# Nanobody substitutions against an SDR family oxidoreductase

The target was an SDR family NAD(P)-dependent oxidoreductase from Alphaproteobacteria.

Target sequence: MSLFDLTGKVALLTGASKGMGLAMATALADHGATVVISARKQEALDTAAAGINARGKGTAYAVSCNVGDKDQLQALVDKTHALAGPIDIVIGNAGGQSLLRENLKNRR

Starting nanobody, numbered sequentially along the chain: QVQLVESGGGLVQAGGSLRLSCGASGTTSSIVAAGWYRQASGKQRELVASINGLGRTNYADSVKGRFTISRDNAKNTVYLQMNSLKPEDTAVYYCKALVERGSRYDYYWGQGTQVTVSS

Predicted complex (target, then binder):
């Protein structure tokens, strides 16, 4: 029985196709979270999401985004909401974390 | 290329029912989230119902209790069941969907289907 159940929680992680970002996304999903992982490179992102989904404990969506591009960041937030609903956890592992927080504050 | 195709519109008497369908063309595409919008003549397009990727639904106040959005993943189709129809429900109904293809997510609109409710 897990003491840290994130079932029903939604996390958005940028810079999450490899390294620390991927490790964090995997850990959140292993505790039941729905994670939306983002990075610039689609192929690495697809591989990362497939790896998380194969573990069968949470759900991962791969949505590419250049976090330095304001329009792409807005689209990432909108797609995350459409896929999973309101975002509970935001982890920025790449540049643009300030823009991501501003986008979340302005979201209706 | 993905196209959303609506069907199920038509003429119906007040109090009647219709079921709208929205399917995505293309053998490798999946509807992952969707909304139904409507636009009455001379009015702005408004969201009627939505379903997110986890299956949670939202409805406009004007249709709560009468309309139901649902998704059939096996058929790659989103439905809008419209019961207790009123003349005020007369509009062109549009499907807007977030479609997954090769782990890419993009929005698409359907062409619209006319629903006419006669008194």
């Amino acid at each position: 029985m897990s003491l840290f159940d994130l079932t029903g929680k939604v996390a958005l992680l940028t810079g999450a196709s490899k390294g620390m970002g991927l490790a964090m996304a995997t850990a959140l999903a292993d505790h039941g979270a729905t994670v939306v992982i983002s990075a610039r490179k689609q192929e690495a992102l697809d591989t990362a999401a497939a790896g998380i989904n194969a573990r069968g404990k949470g759900t991962a969506y791969a949505v590419s985004c250049n976090v330095g591009d304001k329009d792409q960041l807005q689209a990432l937030v909108d797609k995350t909401h459409a896929l999973a609903g309101p975002i509970d956890i935001v982890i920025g592992n790449a540049g643009g974390q300030s823009l991501l927080r501003e986008n979340l504050k302005n979201r209706r | 290329q993905v196209q959303l195709v609506e069907s199920g519109g038509g003429l119906v008497q007040a109090g009647g029912s219709l079921r709208l369908s929205c399917g995505a063309s293309g053998t490798t595409s999946s509807i992952v989230a969707a909304g139904w919008y409507r636009q009455a003549s001379g009015k702005q397009r408004e969201l009627v119902a939505s379903i997110n990727g986890l299956g949670r639904t939202n409805y406009a106040d004007s249709v709560k209790g009468r309309f139901t959005i649902s998704r059939d993943n096996a058929k790659n189709t989103v439905y809008l069941q419209m019961n207790s129809l009123k003349p005020e429900d007369t509009a062109v109904y549009y499907c807007k969907a977030l479609v997954e293809r090769g782990s890419r997510y993009d929005y698409y609109w359907g062409q619209g289907t006319q629903v006419t409710v006669s008194s």

All structures and outcomes below are model-based predictions, and none was measured experimentally.

## G53L and L54F

G53L and L54F, placed together in the starting design, shifted predicted binding unfavorably. In the binder's CDR2, G53 had formed backbone-to-backbone hydrogen bonds with target A82 and L83. L54 had bonded likewise to L83 and rested against A84. The candidate could not be placed reliably on the target. Larger side chains may have crowded this close backbone approach, although neither substitution was isolated.

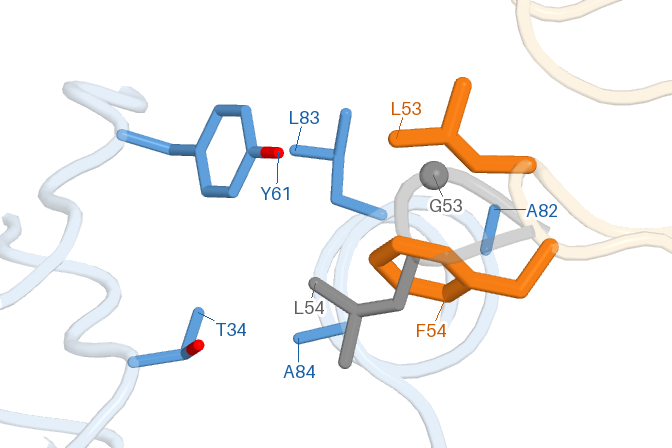
G53L and L54F near target T34, Y61, A82, L83 and A84, with old side chains in gray, new ones in orange and target residues in blue. Throughout, dashed lines are the polar contacts of just the one model drawn; the text counts only contacts that most of the models share.

## S103G and D106Y

With S103G and D106Y, the binder's engagement with the target likely intensified. In CDR3, S103 had hydrogen-bonded to target D46 and, through its backbone, to Q42. Glycine kept only the Q42 bond. D106 had grazed target K79, while Y106 made no persistent contact. The contacts did not explain the gain, and neither substitution could be credited alone. Both were carried forward in the new running best.

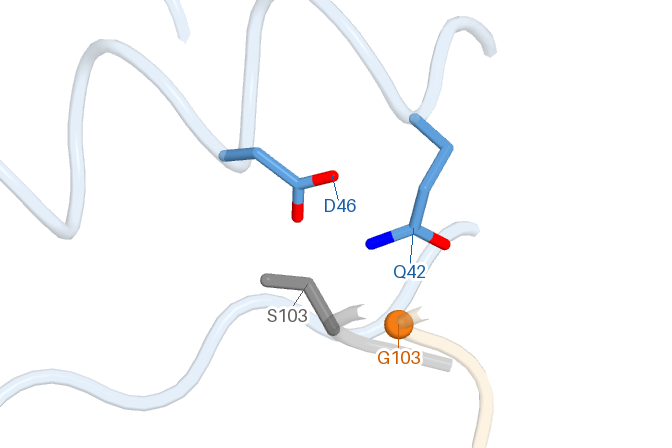
S103G beside target Q42 and D46.

## G103Y

G103Y was predicted to leave the binding advantage with the running best. Tyrosine preserved the backbone hydrogen bond to target Q42 and added contact with D46, also on a helix. An aromatic ring may be a poor partner for that carboxylate, or the loop may have benefited from glycine's conformational freedom.

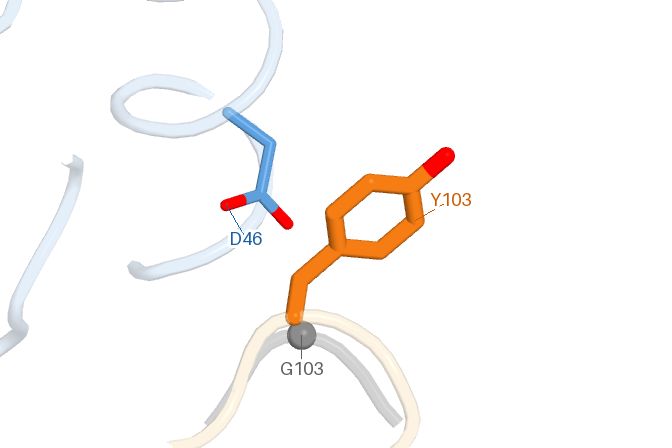
G103Y beside target D46.

## G103D

For G103D, the computed call was worse binding. The backbone bond to target Q42 again survived, but the new aspartate lay close to target D46. Repulsion between the two negative charges plausibly added to any cost of replacing glycine, which the running best retained.

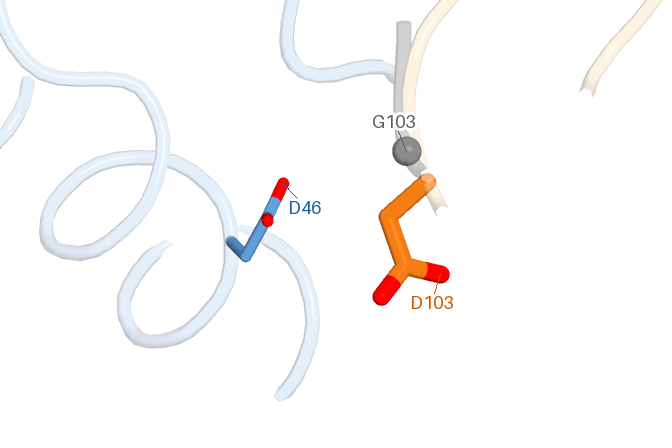
G103D next to target D46.

## A33R

The A33R candidate was expected to bind far less tightly than the running best. A33, in CDR1, had sat against target A82, a close contact between two methyl side chains. With arginine, no dependable binding geometry emerged. A long, charged residue probably could not be accommodated against this part of the target helix.

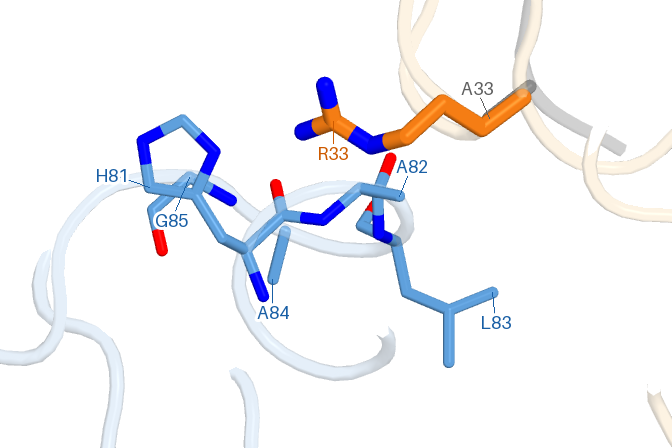
A33R, laid onto the earlier design's pose, with target H81, A82, L83, A84 and G85.

## Y105K

With Y105K, the binder's modelled hold on the target loosened sharply. Y105, in CDR3, had lain against target V63 on a strand and L83 on a helix, while its backbone hydrogen-bonded to K79. The candidate's position on the target became uncertain. Lysine lacks a broad ring to cover these hydrophobic residues, and its charge may also have been unwelcome near target K79.

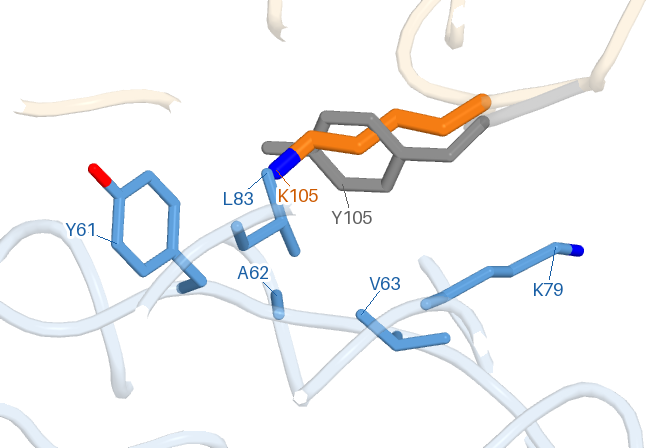
Y105K, laid onto the earlier design's pose, with target Y61, A62, V63, K79 and L83.

## R56W and L98V

R56W and L98V, introduced into the running best, shifted predicted binding strongly for the worse. R56, in CDR2, had only brushed target G8, whereas L98, in CDR3, had nestled against K79 and L83. No reliable complex was obtained. The shorter valine may have left a gap at the helix, but the bulky tryptophan could also have contributed.

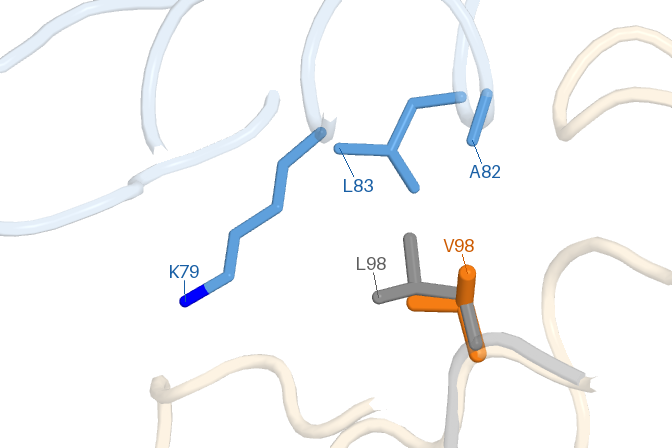
L98V, laid onto the earlier design's pose, with target K79, A82 and L83.

## G53L and Y107A

Engagement of the G53L and Y107A candidate with the target likely faded substantially. Y107, in CDR3, had hydrogen-bonded to the backbone of target D78 and leaned on K79 and A82, while G53 had bonded to the backbone of A82 and L83. The candidate had no convincing placement. Removing the ring, adding bulk at position 53, or both could have disrupted the fit along this helix.

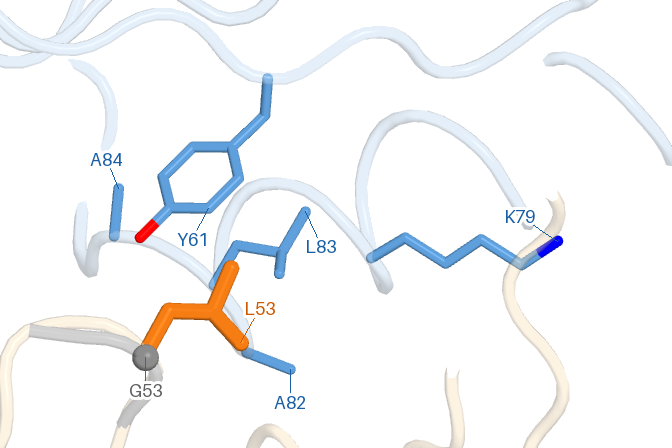
G53L, laid onto the earlier design's pose, with target Y61, K79, A82, L83 and A84.

## G53Y and Y105Q

For G53Y with Y105Q, the predicted binding advantage went to the running best by a wide margin. The pair put a ring where G53 had met the backbone of target A82 and L83, and removed the ring that had covered V63 and L83. How the candidate would sit was unresolved. Polar glutamine probably suited that hydrophobic patch poorly, as lysine had, but its effect could not be separated from that of G53Y.

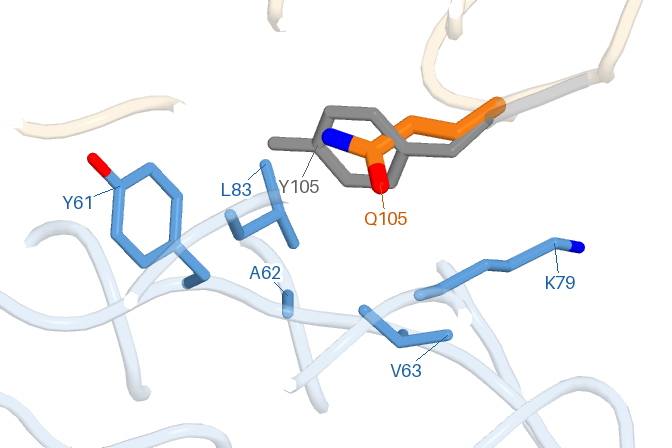
Y105Q, laid onto the earlier design's pose, with target Y61, A62, V63, K79 and L83.

## E100Q

For E100Q, the computed call was better binding. Neither glutamate nor glutamine at this CDR3 position made lasting contact with the target, so direct contacts did not account for the improvement. Removing a negative charge while keeping a similar size may have affected the loop's conformation or longer-range electrostatics. The candidate became the running best.

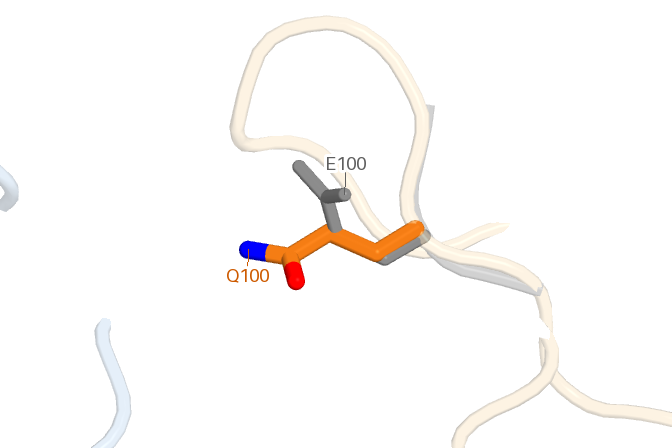
E100Q, with no target residue close enough to be drawn.

## L98Y

The L98Y candidate was expected to bind much less tightly than the running best. Leucine had fitted against target K79 and L83, and with tyrosine the binder found no well-defined position. The larger, rigid ring probably did not fit that space. Together with the earlier candidate containing L98V, this suggested a preference for leucine's size and shape, although only L98Y was examined alone.

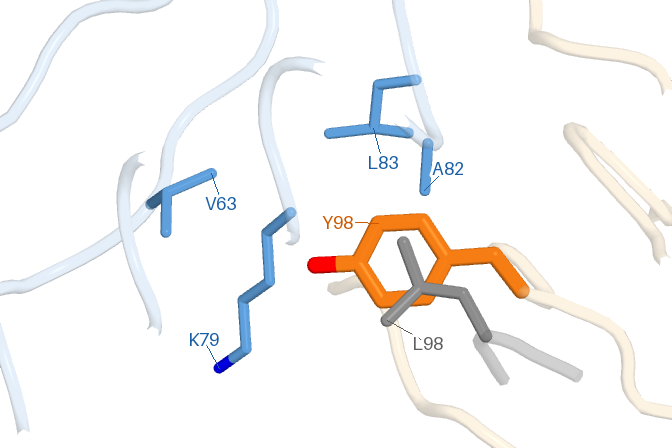
L98Y with target V63, K79, A82 and L83.

## Y107K

With Y107K, the binder's predicted hold loosened. Lysine exchanged the tyrosine's hydrogen bond to the backbone of target D78 for a salt bridge with that residue. Elsewhere, binder L54 gained contact with target T34 and binder R104 hydrogen-bonded to target S64, but binder L98 lost contact with K79. The new polar interactions apparently did not compensate for removing the ring and weakening the neighboring packing.

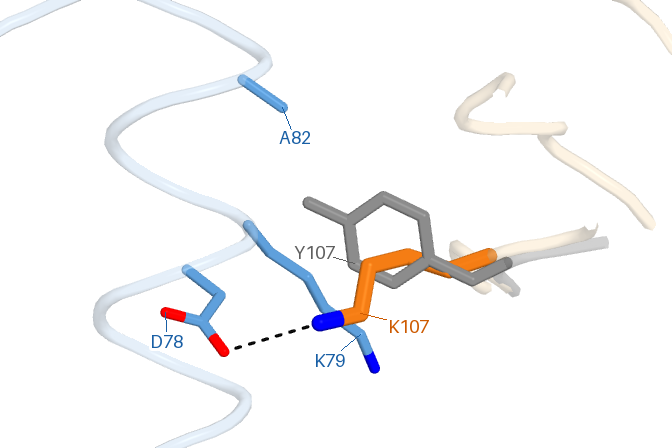
Y107K with target D78, K79 and A82.

## N52Q and G103L

N52Q and G103L, added to the running best, moved modelled binding in an unfavorable direction. N52, in CDR2, had skimmed target H81 through G85, and the longer glutamine merely extended this light contact to P86. L103 touched target D46 but lost the backbone hydrogen bond to Q42, while binder L54 gained contact with T34. The decline matched the other replacements of G103, although a contribution from N52Q could not be excluded.

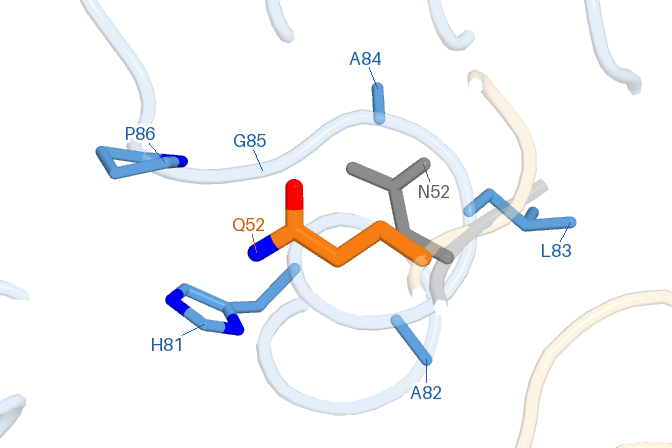
N52Q with target H81, A82, L83, A84, G85 and P86.

## A33V

Engagement of the A33V candidate with the target likely faded markedly. Valine reached target L83 as well as A82. Binder G53 gained a backbone hydrogen bond to target Y61, L54 met T34, and Y105 settled against K79. However, G53 lost its backbone bond to target A82, and binder Y107 lost its bond to D78. Even two extra methyl groups seemed enough to shift the binder along the helix, consistent with the poor tolerance of arginine here.

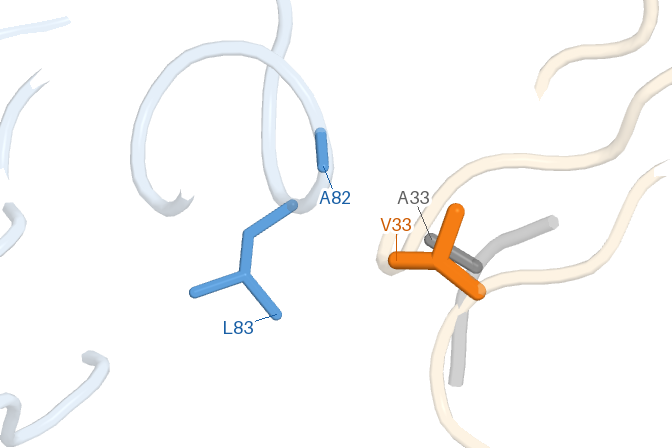
A33V with target A82 and L83.

## Y107F

Y107F gave the candidate a large predicted binding advantage over the running best. Removing the hydroxyl eliminated the hydrogen bond to the backbone of target D78, and the phenyl ring lay against D78, K79 and A82. Binder L54 gained contact with target Y61 and binder L98 with A82, while V32, in CDR1, lost contact with L83. The ring may have seated better without a hydroxyl to satisfy. This candidate became the running best.

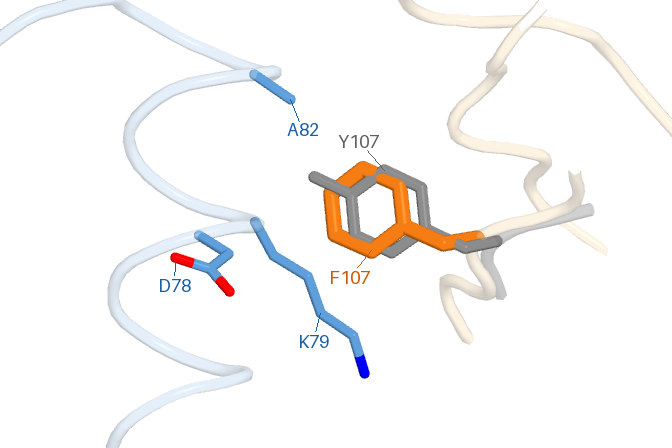
Y107F with target D78, K79 and A82.

## F107A

For F107A, the computed call was far worse binding. Phenylalanine had spanned target D78, K79 and A82, whereas alanine maintained no contact with the target. Alongside the lysine and tyrosine results, this suggested that the position depended on a broad nonpolar surface against the helix. F107 was retained.

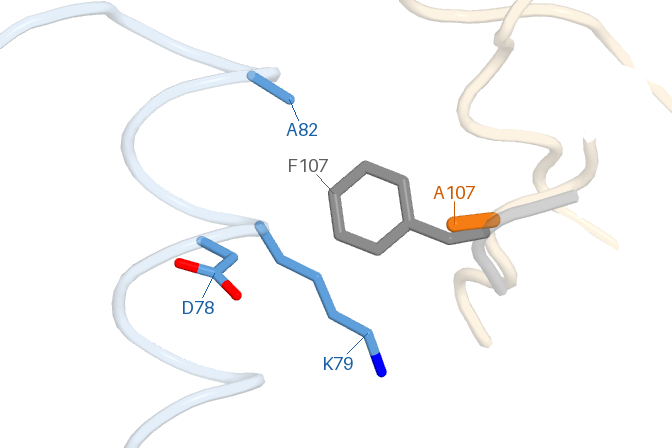
F107A with target D78, K79 and A82.

## Final design

The best design overall carried E100Q, S103G, D106Y and Y107F, all in CDR3. It was predicted to bind far better than the starting nanobody, and its interface was modelled with confidence.

Final sequence: QVQLVESGGGLVQAGGSLRLSCGASGTTSSIVAAGWYRQASGKQRELVASINGLGRTNYADSVKGRFTISRDNAKNTVYLQMNSLKPEDTAVYYCKALVQRGGRYYFYWGQGTQVTVSS

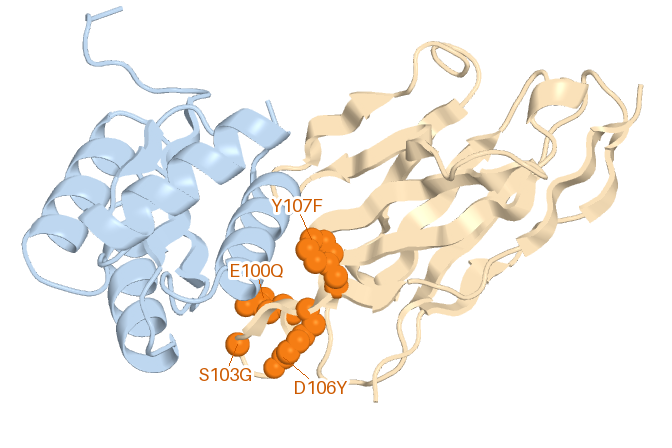
The whole final complex, with the target in pale blue, the binder in pale orange and side chains that differ from the start as orange spheres.

## What the predictions favored

The predictions favored a close, largely nonpolar fit around the target helix from D78 to A84. Binder F107 covered D78, K79 and A82, and its plain aromatic ring was preferred to tyrosine, lysine or alanine. L98 supplied a medium-sized aliphatic side chain against K79, A82 and L83. Y105 laid a ring across V63 and L83 and hydrogen-bonded to K79 through its backbone.

Small residues were favored where the chains came closest. Binder A33, against target A82, tolerated neither valine nor arginine. G53 and L54 provided backbone hydrogen bonds to the same helix, and L54 also contacted T34, Y61 and A84. Every candidate that enlarged G53 fared worse, though each carried a second substitution.

Near target Q42 and D46, the preferred binder residue was G103, whose backbone bonded to Q42. Neighboring R104 touched Q42 and hydrogen-bonded to S64. Away from direct contact, neutral glutamine was preferred to glutamate at position 100.

The predictions argued against added bulk at binder positions 33, 98 and 103, an acidic residue facing target D46, and lysine in place of the rings at 105 and 107. An extra salt bridge or hydrogen bond did not ensure better predicted binding when the fit against the helix was disturbed.